# Fitting a helical minibinder to a SnoaL-like domain

A binder at this site has to cover greasy and charged surface at once. Aromatic rings lie close to arginines, aspartates and loop backbone, so burying the former risks taking water from the latter without offering a partner in return. The target was a SnoaL-like domain-containing protein from Sphingomonadaceae, and the binder had 75 residues. All structures were predicted and all verdicts on binding came from scoring their interfaces, with nothing measured.

Target sequence: MQDRQEIADILHQYCRGMDLLDLDLLAGAFTEDGFLDIGPDPRLQTRGAGNIYEAMKRMKRFSRSSHHLSNIQIAFESADRARCTSYIMAWHETPDGHTGTMMGQYHDKLVRTPAGWRIAERQLRMSGNDAGFQTNVHKAERNQL

Starting binder: MPHITAQEAIQKVEDTFPVDGSILFVLYFAVMESPDARAELLELVERLKDSGLSSDEIEDELDAFVEEIRRRRRR

A model of the two together, with the target as the first chain:
């Protein structure tokens, strides 16, 4: 289905924007009033593609990165609205040569615009990372058995 | 003076400030091989928590700390 491919393409656009540090490409994945939520504290929540552009300048702290999506699951709510879950594995390198990997999920709301599908809301939920310090994050939950 | 791990020092930063994971990552590597750097970071956290600085100003101070540690290593 062409809509599934377009949604996947926009999710990958965010990753390419991060890895290239192409903030126009990254912010362009969102609607104009898009919302990025990386943690439960309101200061970790950013509304507006322009504000997302500015907030993501912080990725300059890394000299290289590689963001990889998998397990993309799309649920259409209407012709113009969808929800999506994807898994993210993101390798990072610091300027002094240290490396680490973060693992989590994006929980997204997508809308169809005249320009195509765009991310209206993205919530990061963290599964883990190499250093184990994720207390100010939304945690990816597991069923209890 | 009690020795803490790098993870414990970074946990203290995260517990004190709602900062992005990217600063936590660079802080970890700045302090991972030096107990003295960990102690300096904890002293910085104590100064910053009562400072009245904004979140952006807090992150600026943490970035400056990372660069100072890197500068010392470059000699």
């Amino acid at each position: 289905m062409q809509d599934r491919q377009e949604i996947a393409d926009i999710l990958h656009q965010y990753c390419r924007g991060m890895d290239l540090l192409d903030l126009d490409l990254l912010a362009g994945a969102f609607t104009e009033d898009g919302f990025l939520d990386i943690g439960p504290d309101p200061r970790l929540q950013t509304r507006g593609a322009g504000n997302i552009y500015e907030a993501m300048k912080r990725m300059k702290r890394f000299s290289r990165s590689s963001h990889h999506l998998s397990n993309i699951q799309i649920a259409f709510e209407s012709a113009d609205r969808a929800r999506c879950t994807s898994y993210i594995m993101a390798w990072h390198e610091t300027p002094d040569g240290h490396t680490g990997t973060m693992m989590g999920q994006y929980h997204d709301k997508l809308v169809r615009t005249p320009a195509g599908w765009r991310i209206a809301e993205r919530q990061l939920r963290m599964s883990g990372n190499d250093a184990g310090f994720q207390t100010n994050v939304h945690k990816a939950e597991r069923n209890q058995l | 003076m009690p020795h803490i791990t790098a993870q414990e020092a970074i946990q203290k930063v995260e517990d004190t400030f709602p900062v992005d994971g990217s600063i936590l990552f660079v802080l970890y590597f700045a302090v991972m091989e030096s107990p003295d750097a960990r102690a300096e970071l904890l002293e910085l956290v104590e100064r910053l928590k009562d400072s009245g600085l904004s979140s952006d100003e807090i992150e600026d101070e943490l970035d400056a700390f990372v660069e100072e540690i890197r500068r010392r290593r470059r000699r």

In the starting model, the binder's helix 2 lay across target Arg61, Phe62, His98 and Phe133. Helix 1 reached target Thr135 and Asn136, while helix 4 faced target Arg43, Arg61 and Asp96. Each variant was made from the parent, the best design up to that point, and compared with it.

## Helix 2 and its flanks

Q11T/I23E was about level with the parent by the score and was not kept. Glu23 still lay against target Arg61, as isoleucine had, and added a salt bridge, while position 11 had no steady contact either way. The ion pair may only have repaid the cost of desolvating its charges.

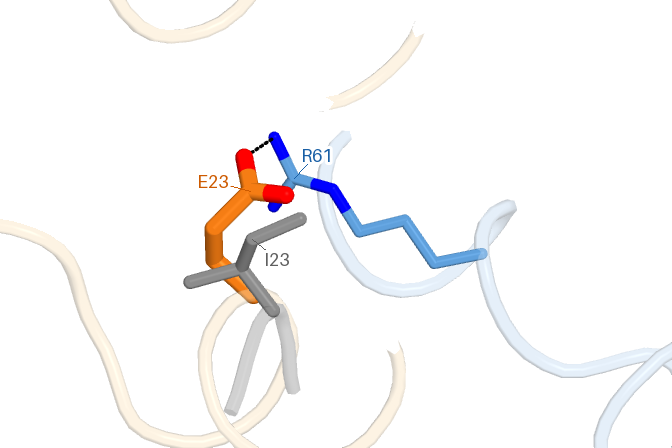
I23E beside target Arg61, with the old side chain gray, the new one orange and target residues blue. The close-ups each come from a single predicted structure, whose polar contacts are dashed; the text goes by what most predictions agree on, which may be fewer bonds.

E14M/F29A proved superior by the score and became the parent. Met14 gave up the glutamate's hydrogen bond to the backbone of target Asn136 but extended its packing to Gln134. Ala29 still touched target His98, which binder Met32 now also reached, and binder Arg73 paired with target Asp96. Removing the bulky ring may have let helix 2 settle closer, though neither mutation was tested alone.

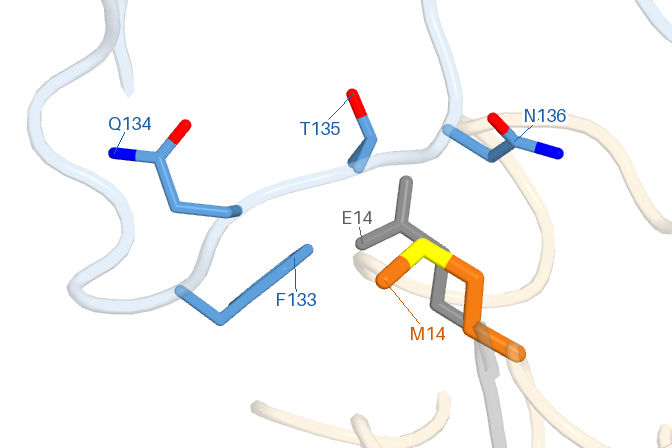
E14M beside target Phe133, Gln134, Thr135 and Asn136.

With D20E/S22P, the design was far inferior by the score. Glu20 kept a salt bridge to target Arg61 and reached Leu44, but lost the aspartate's bridge to Arg58. Pro22 still touched target Phe62 but could not replace the serine's hydrogen bond to Arg61, a plausible part of the cost.

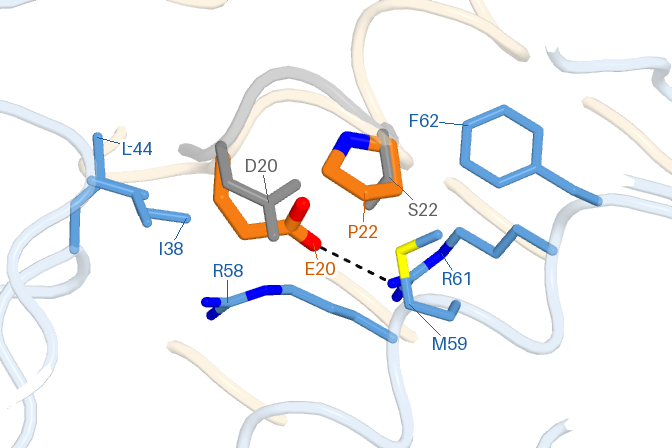
D20E and S22P near target Leu44, Arg58, Arg61 and Phe62.

L24Y/Y28W came out inferior by the score. Tyr24 hydrogen-bonded to the backbone of target Ala131 but left Thr135. Trp28 held no steady contact where tyrosine had lain against target His98 and Phe133, and binder Ile10 also lost Phe133. The larger rings apparently fitted this loop less well.

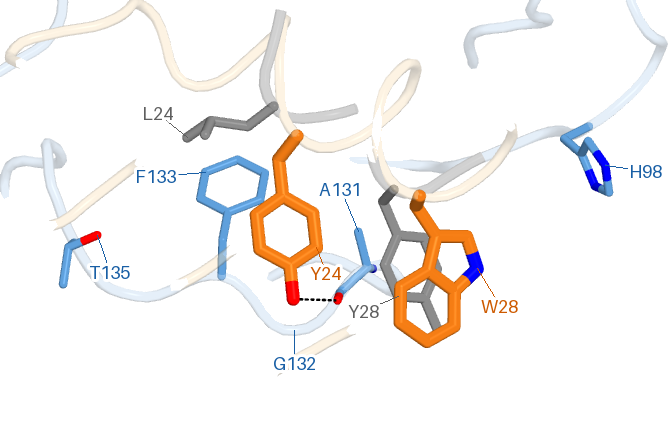
L24Y and Y28W near target His98, Ala131, Phe133 and Thr135.

## The contacts around Asp96, Gly132 and Arg61

I23L/L24I/R70W was superior by the score, and all three mutations were carried forward. Leu23 kept target Arg61, and Ile24 kept target Phe133 and Thr135. Trp70 replaced a salt bridge to target Asp96 with a hydrogen bond and packed on both Pro95 and Asp96; an indole can cover surface while still donating to a carboxylate. Elsewhere, binder Phe25 gained target His92 and Phe133, and binder Gln7 bonded to the backbone of target Gln134. The credit could not be divided.

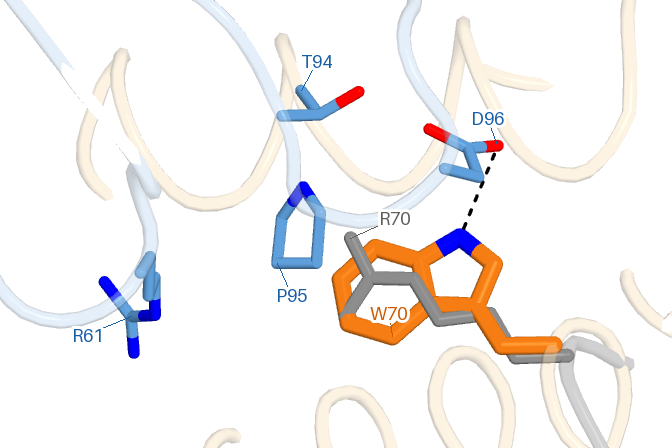
R70W beside target Thr94, Pro95 and Asp96.

Y28F/E67F fell far below the parent by the score. In the parent, binder Tyr28 hydrogen-bonded to the backbone of target Gly132, whereas Phe28 kept only the packing on Phe133. Position 67 made no steady contact before or after, so the missing hydroxyl was the likelier cause.

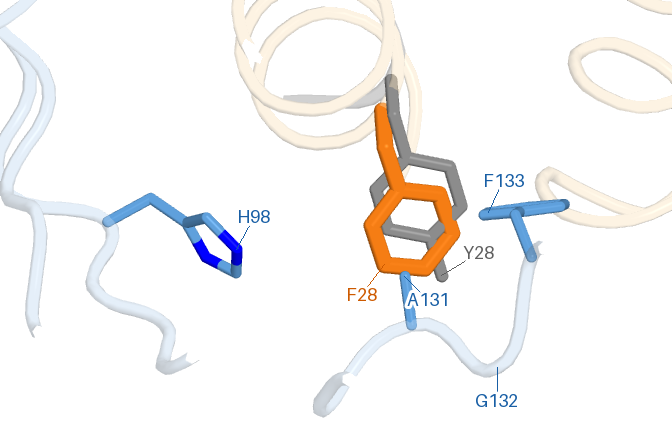
Y28F near target His98, Gly132 and Phe133.

The score rated D20S/E33D superior, making it the new parent. Ser20 surrendered the aspartate's salt bridges to target Arg58 and Arg61 and its contact with Leu44, keeping packing on Arg58 and a hydrogen bond to Arg61. Position 33 had no steady target contact in either form. A small neutral hydroxyl may be cheaper to bury here, but the contacts alone did not explain the gain.

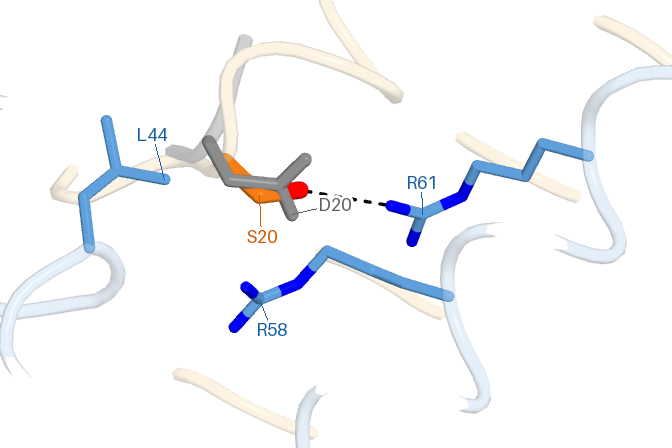
D20S near target Leu44, Arg58 and Arg61.

L23V/Y28L was far inferior by the score. Val23 still touched target Arg61, but Leu28 retained only Phe133, losing the tyrosine's contact with His98 and its bond to Gly132. Binder Gln7 also left target Gln134, and the backbone bond from binder Val19 to target Asp41 disappeared. Those two losses recurred with unrelated mutations, so they probably reflected small changes in seating.

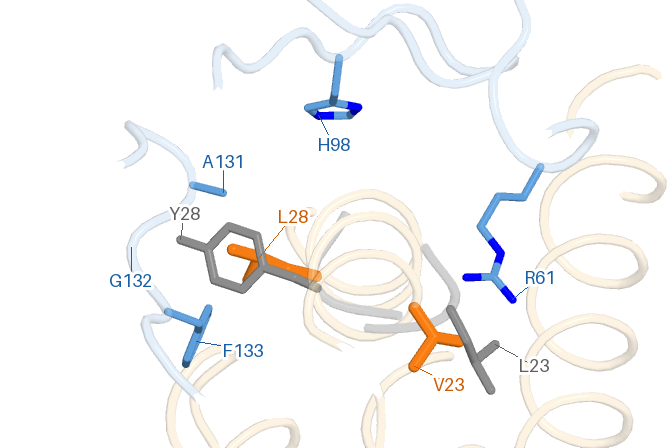
Y28L and L23V near target Arg61, His98, Gly132 and Phe133.

## The turn into helix 2

For P18I/D56A, the verdict was far inferior by the score. Ile18 spread from the proline's contact with target Arg43 onto Asp41 and Leu44, while Ala56 lost the salt bridge to Arg43. The wider packing may not have offset the lost charge pair and the loss of proline's restraint on the loop.

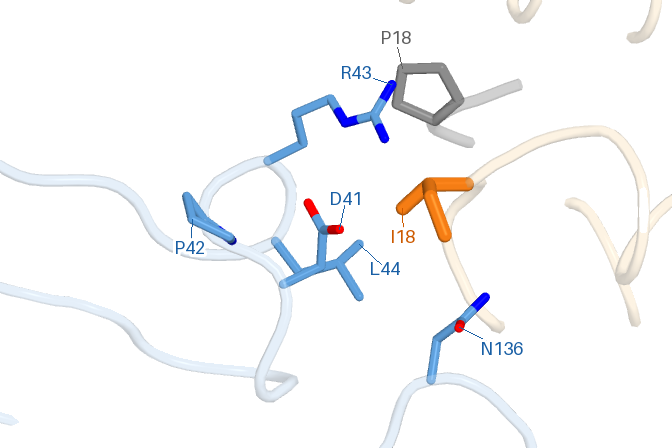
P18I near target Asp41, Arg43 and Leu44.

I4V/G21M/L23I also ranked as far inferior by the score. Position 4 made no steady contact, and Ile23 stayed on target Arg61. Binder Gly21 had only grazed target Leu44, whereas Met21 packed on Gln134 and Thr135. A long side chain here may have wedged the binder out of its seating, though reversing I23L could also have contributed.

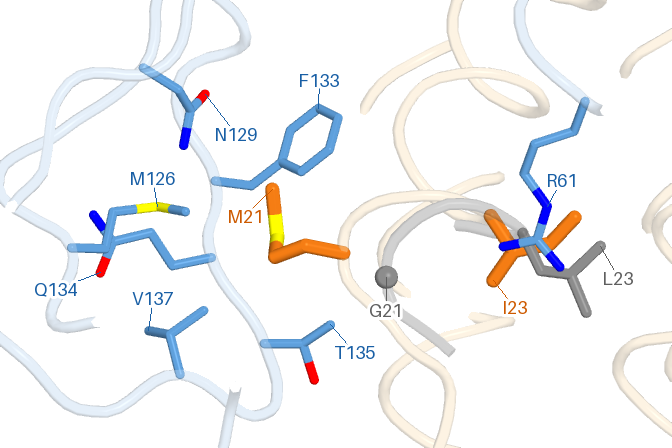
G21M and L23I near target Arg61, Gln134 and Thr135.

By the score, P18V/L23V was far inferior. Val18 reached target Asp41, Arg43 and Leu44, and Val23 kept Arg61, but binder Val19 lost its backbone bond and binder Phe25 lost target Met102. With Asp56 unchanged this time, the result added to the suspicion that the loop needed its proline.

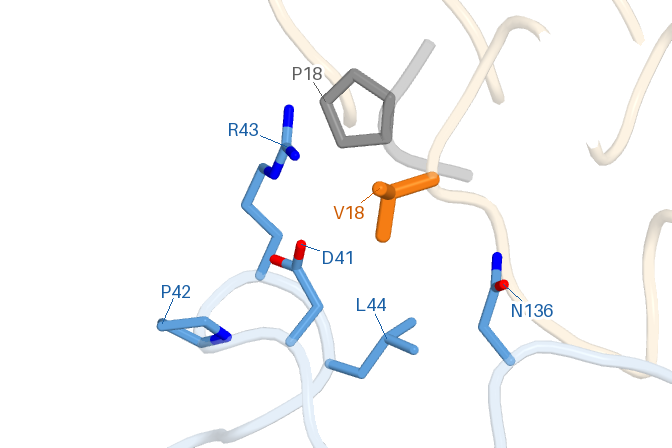
P18V near target Asp41, Arg43 and Leu44.

P18Y/S22F gave a design far inferior by the score. Tyr18 left target Arg43 for Asp41 and Asn136, hydrogen-bonding to the latter. Phe22 packed on target Ile38 and Leu44, abandoning the serine's bond to Arg61 and contact with Phe62. Both rings found partners, but seemingly at the expense of better ones.

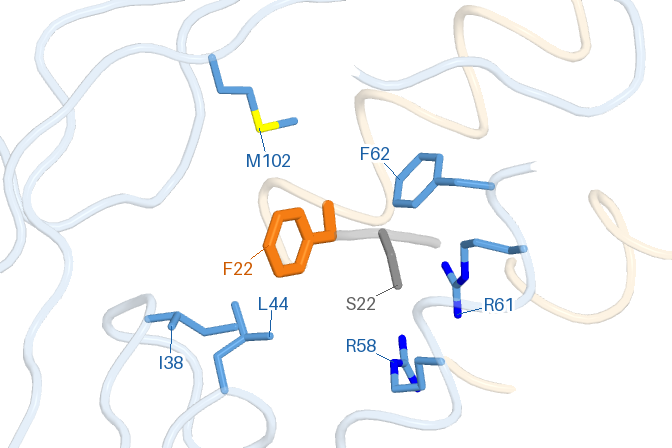
S22F near target Ile38, Leu44, Arg61 and Phe62.

## The aromatic patch and helix 1

I10L/L23R/Y28F was far inferior by the score, and the model could not place the binder with confidence. In the parent, binder Ile10 and Tyr28 both touched target Phe133, and Leu23 lay on target Arg61. The variant again removed the tyrosine hydroxyl and put a positive charge beside that arginine, either of which might have hurt.

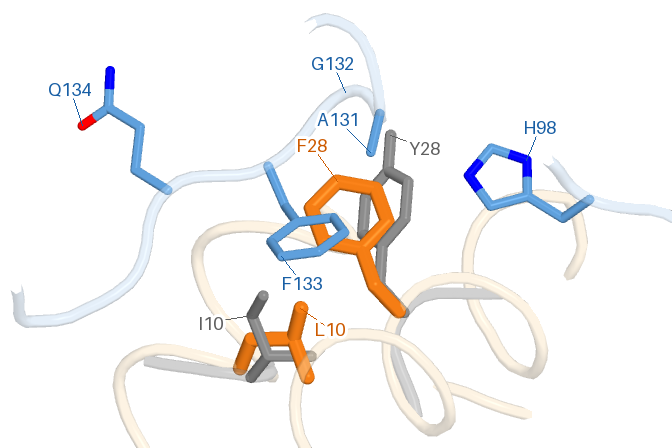
Y28F and I10L laid onto the parent's pose, near target His98, Gly132 and Phe133.

F25M/E59K likewise proved far inferior by the score, leaving no reliable pose. Binder Phe25 had been the hub of the interface, touching target Phe62, His92, Thr94, His98, Gly100, Met102, Ala131 and Phe133. Binder Glu59 had bridged target Arg43 and Arg61. A flexible methionine would probably fill the ring's space poorly, and a lysine should be repelled by the arginines.

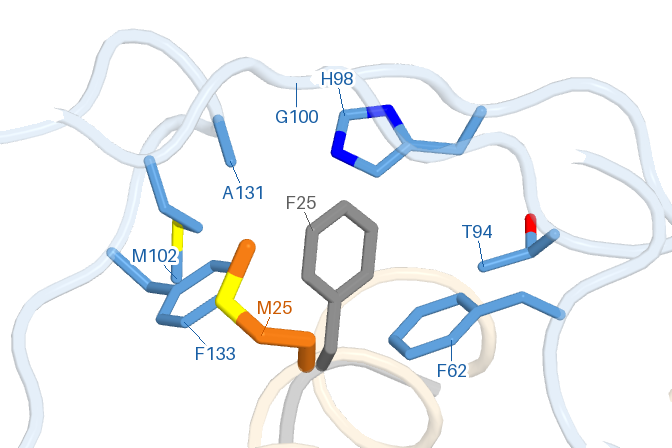
F25M laid onto the parent's pose, among target Phe62, Thr94, His98, Met102 and Phe133.

The score placed M14I/A30G as far inferior. Ile14 kept the methionine's contact with target Thr135 and added Phe133, while position 30 only brushed target Asp96 either way. These local contacts did not explain so large a drop, although glycine may have loosened the end of helix 2.

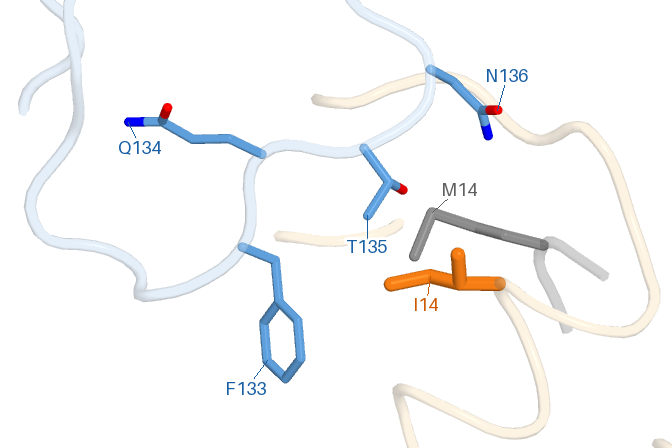
M14I near target Phe133, Gln134 and Thr135.

Q7L/L23D/F25I turned out far inferior by the score, and the binder shifted on the target. Leu7 exchanged the bond to target Gln134 for packing on Ala131, and Asp23 swapped packing on target Arg61 for salt bridges to Arg58 and Arg61. Ile25 kept target Phe62, His92, Gly100 and Met102 but lost Thr94, His98, Ala131 and Phe133, suggesting that it was too short to span the patch.

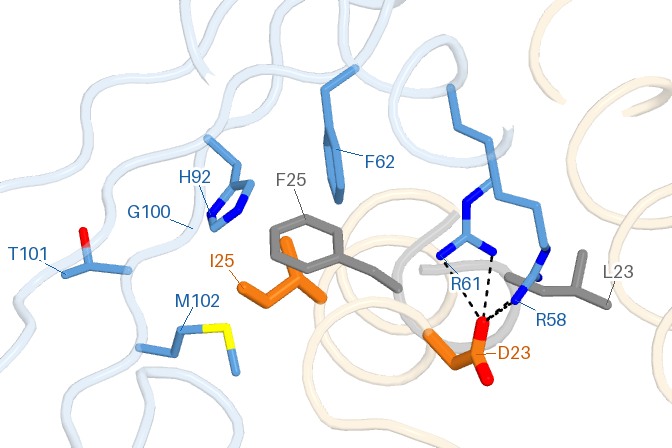
F25I and L23D near target Arg58, Arg61, Phe62, His92 and Met102.

## The Gln134 edge and the Arg61 face

Q7S/V26H was far inferior by the score, and its placement was uncertain. Serine was probably too short to reach target Gln134 as binder Gln7 had. Binder Val26 had fitted against target Arg61 and Thr94, where a larger, polar imidazole may have been hard to accommodate.

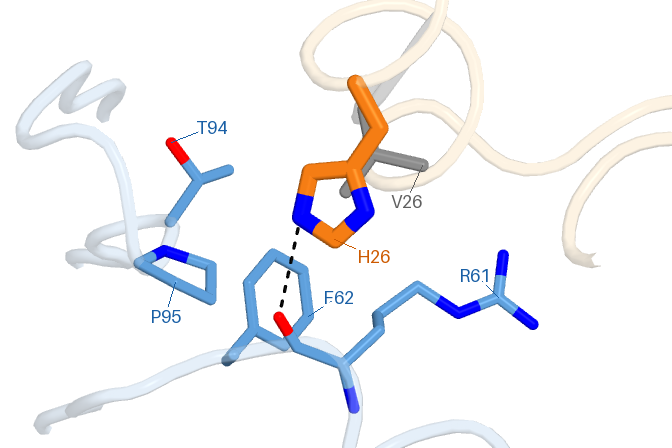
V26H near target Arg61, Phe62 and Thr94.

Q7L/E59L/D63E ranked far inferior by the score. Leu7 touched target Phe133 in place of Gln134. Glu63 preserved the aspartate's salt bridge to target Arg61, but Leu59 lost the bridges to Arg43 and Arg61, and binder Ser20 lost its hold on Arg58 and Arg61. The polar network around the arginines appeared to have loosened.

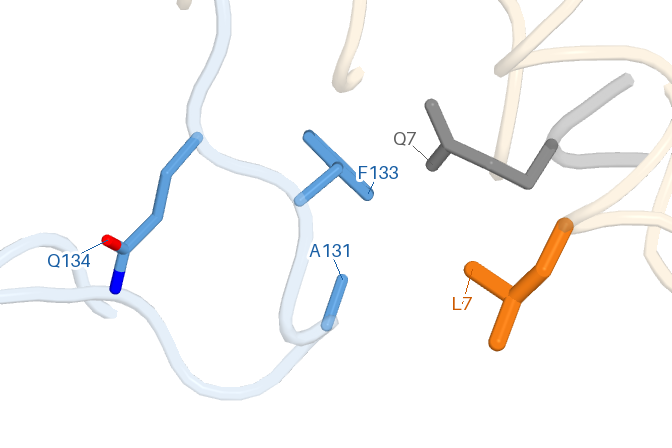
Q7L near target Ala131, Phe133 and Gln134.

With S22M/A29S, the result was far inferior by the score. Met22 packed on target Met59, Phe62 and His92 but gave up the bond to Arg61, as proline and phenylalanine had. Ser29 kept target His98 and lost Thr94. Added hydrophobic contact again seemed a poor substitute for the serine at 22.

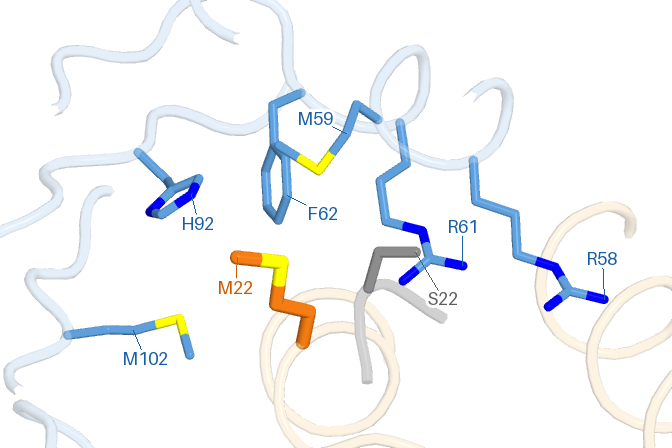
S22M near target Met59, Arg61, Phe62 and His92.

## What the site asks of a binder

The best design carried E14M/D20S/I23L/L24I/F29A/E33D/R70W. It was far superior to the start by the score, with a confidently predicted interface.

Final binder: MPHITAQEAIQKVMDTFPVSGSLIFVLYAAVMDSPDARAELLELVERLKDSGLSSDEIEDELDAFVEEIWRRRRR

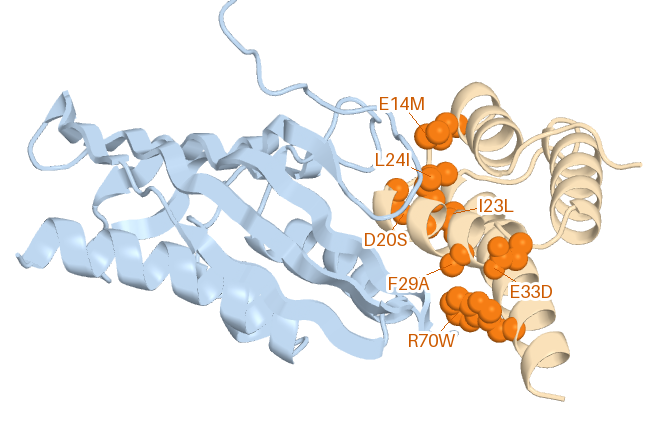
The final complex, with the target pale blue, the binder pale orange and side chains that differ from the start as orange spheres.

The predictions favored an aromatic core on binder helix 2, with Phe25 spanning the patch from target Phe62 to Phe133 and Tyr28 bonding to the backbone of target Gly132. Around it they favored aliphatic side chains at binder positions 23, 24 and 26 and a small alanine at 29. On helix 1, binder Gln7, Ile10 and Met14 held the target loop from Phe133 to Thr135.

Facing the target's arginines, the models preferred a compact turn of binder Pro18, Ser20, Gly21 and Ser22, with the negative charge supplied by Asp56, Glu59 and Asp63 on helix 4. Further along that helix, binder Trp70 and Arg73 engaged target Asp96.

The predictions disfavored bulk in that turn, replacement of either core aromatic, removal of the acids at 56 or 59, and positive charge near target Arg61. Because mutations always came in groups, these preferences remained inferences, firmest at binder positions 18, 22, 25 and 28, where different substitutions pointed the same way.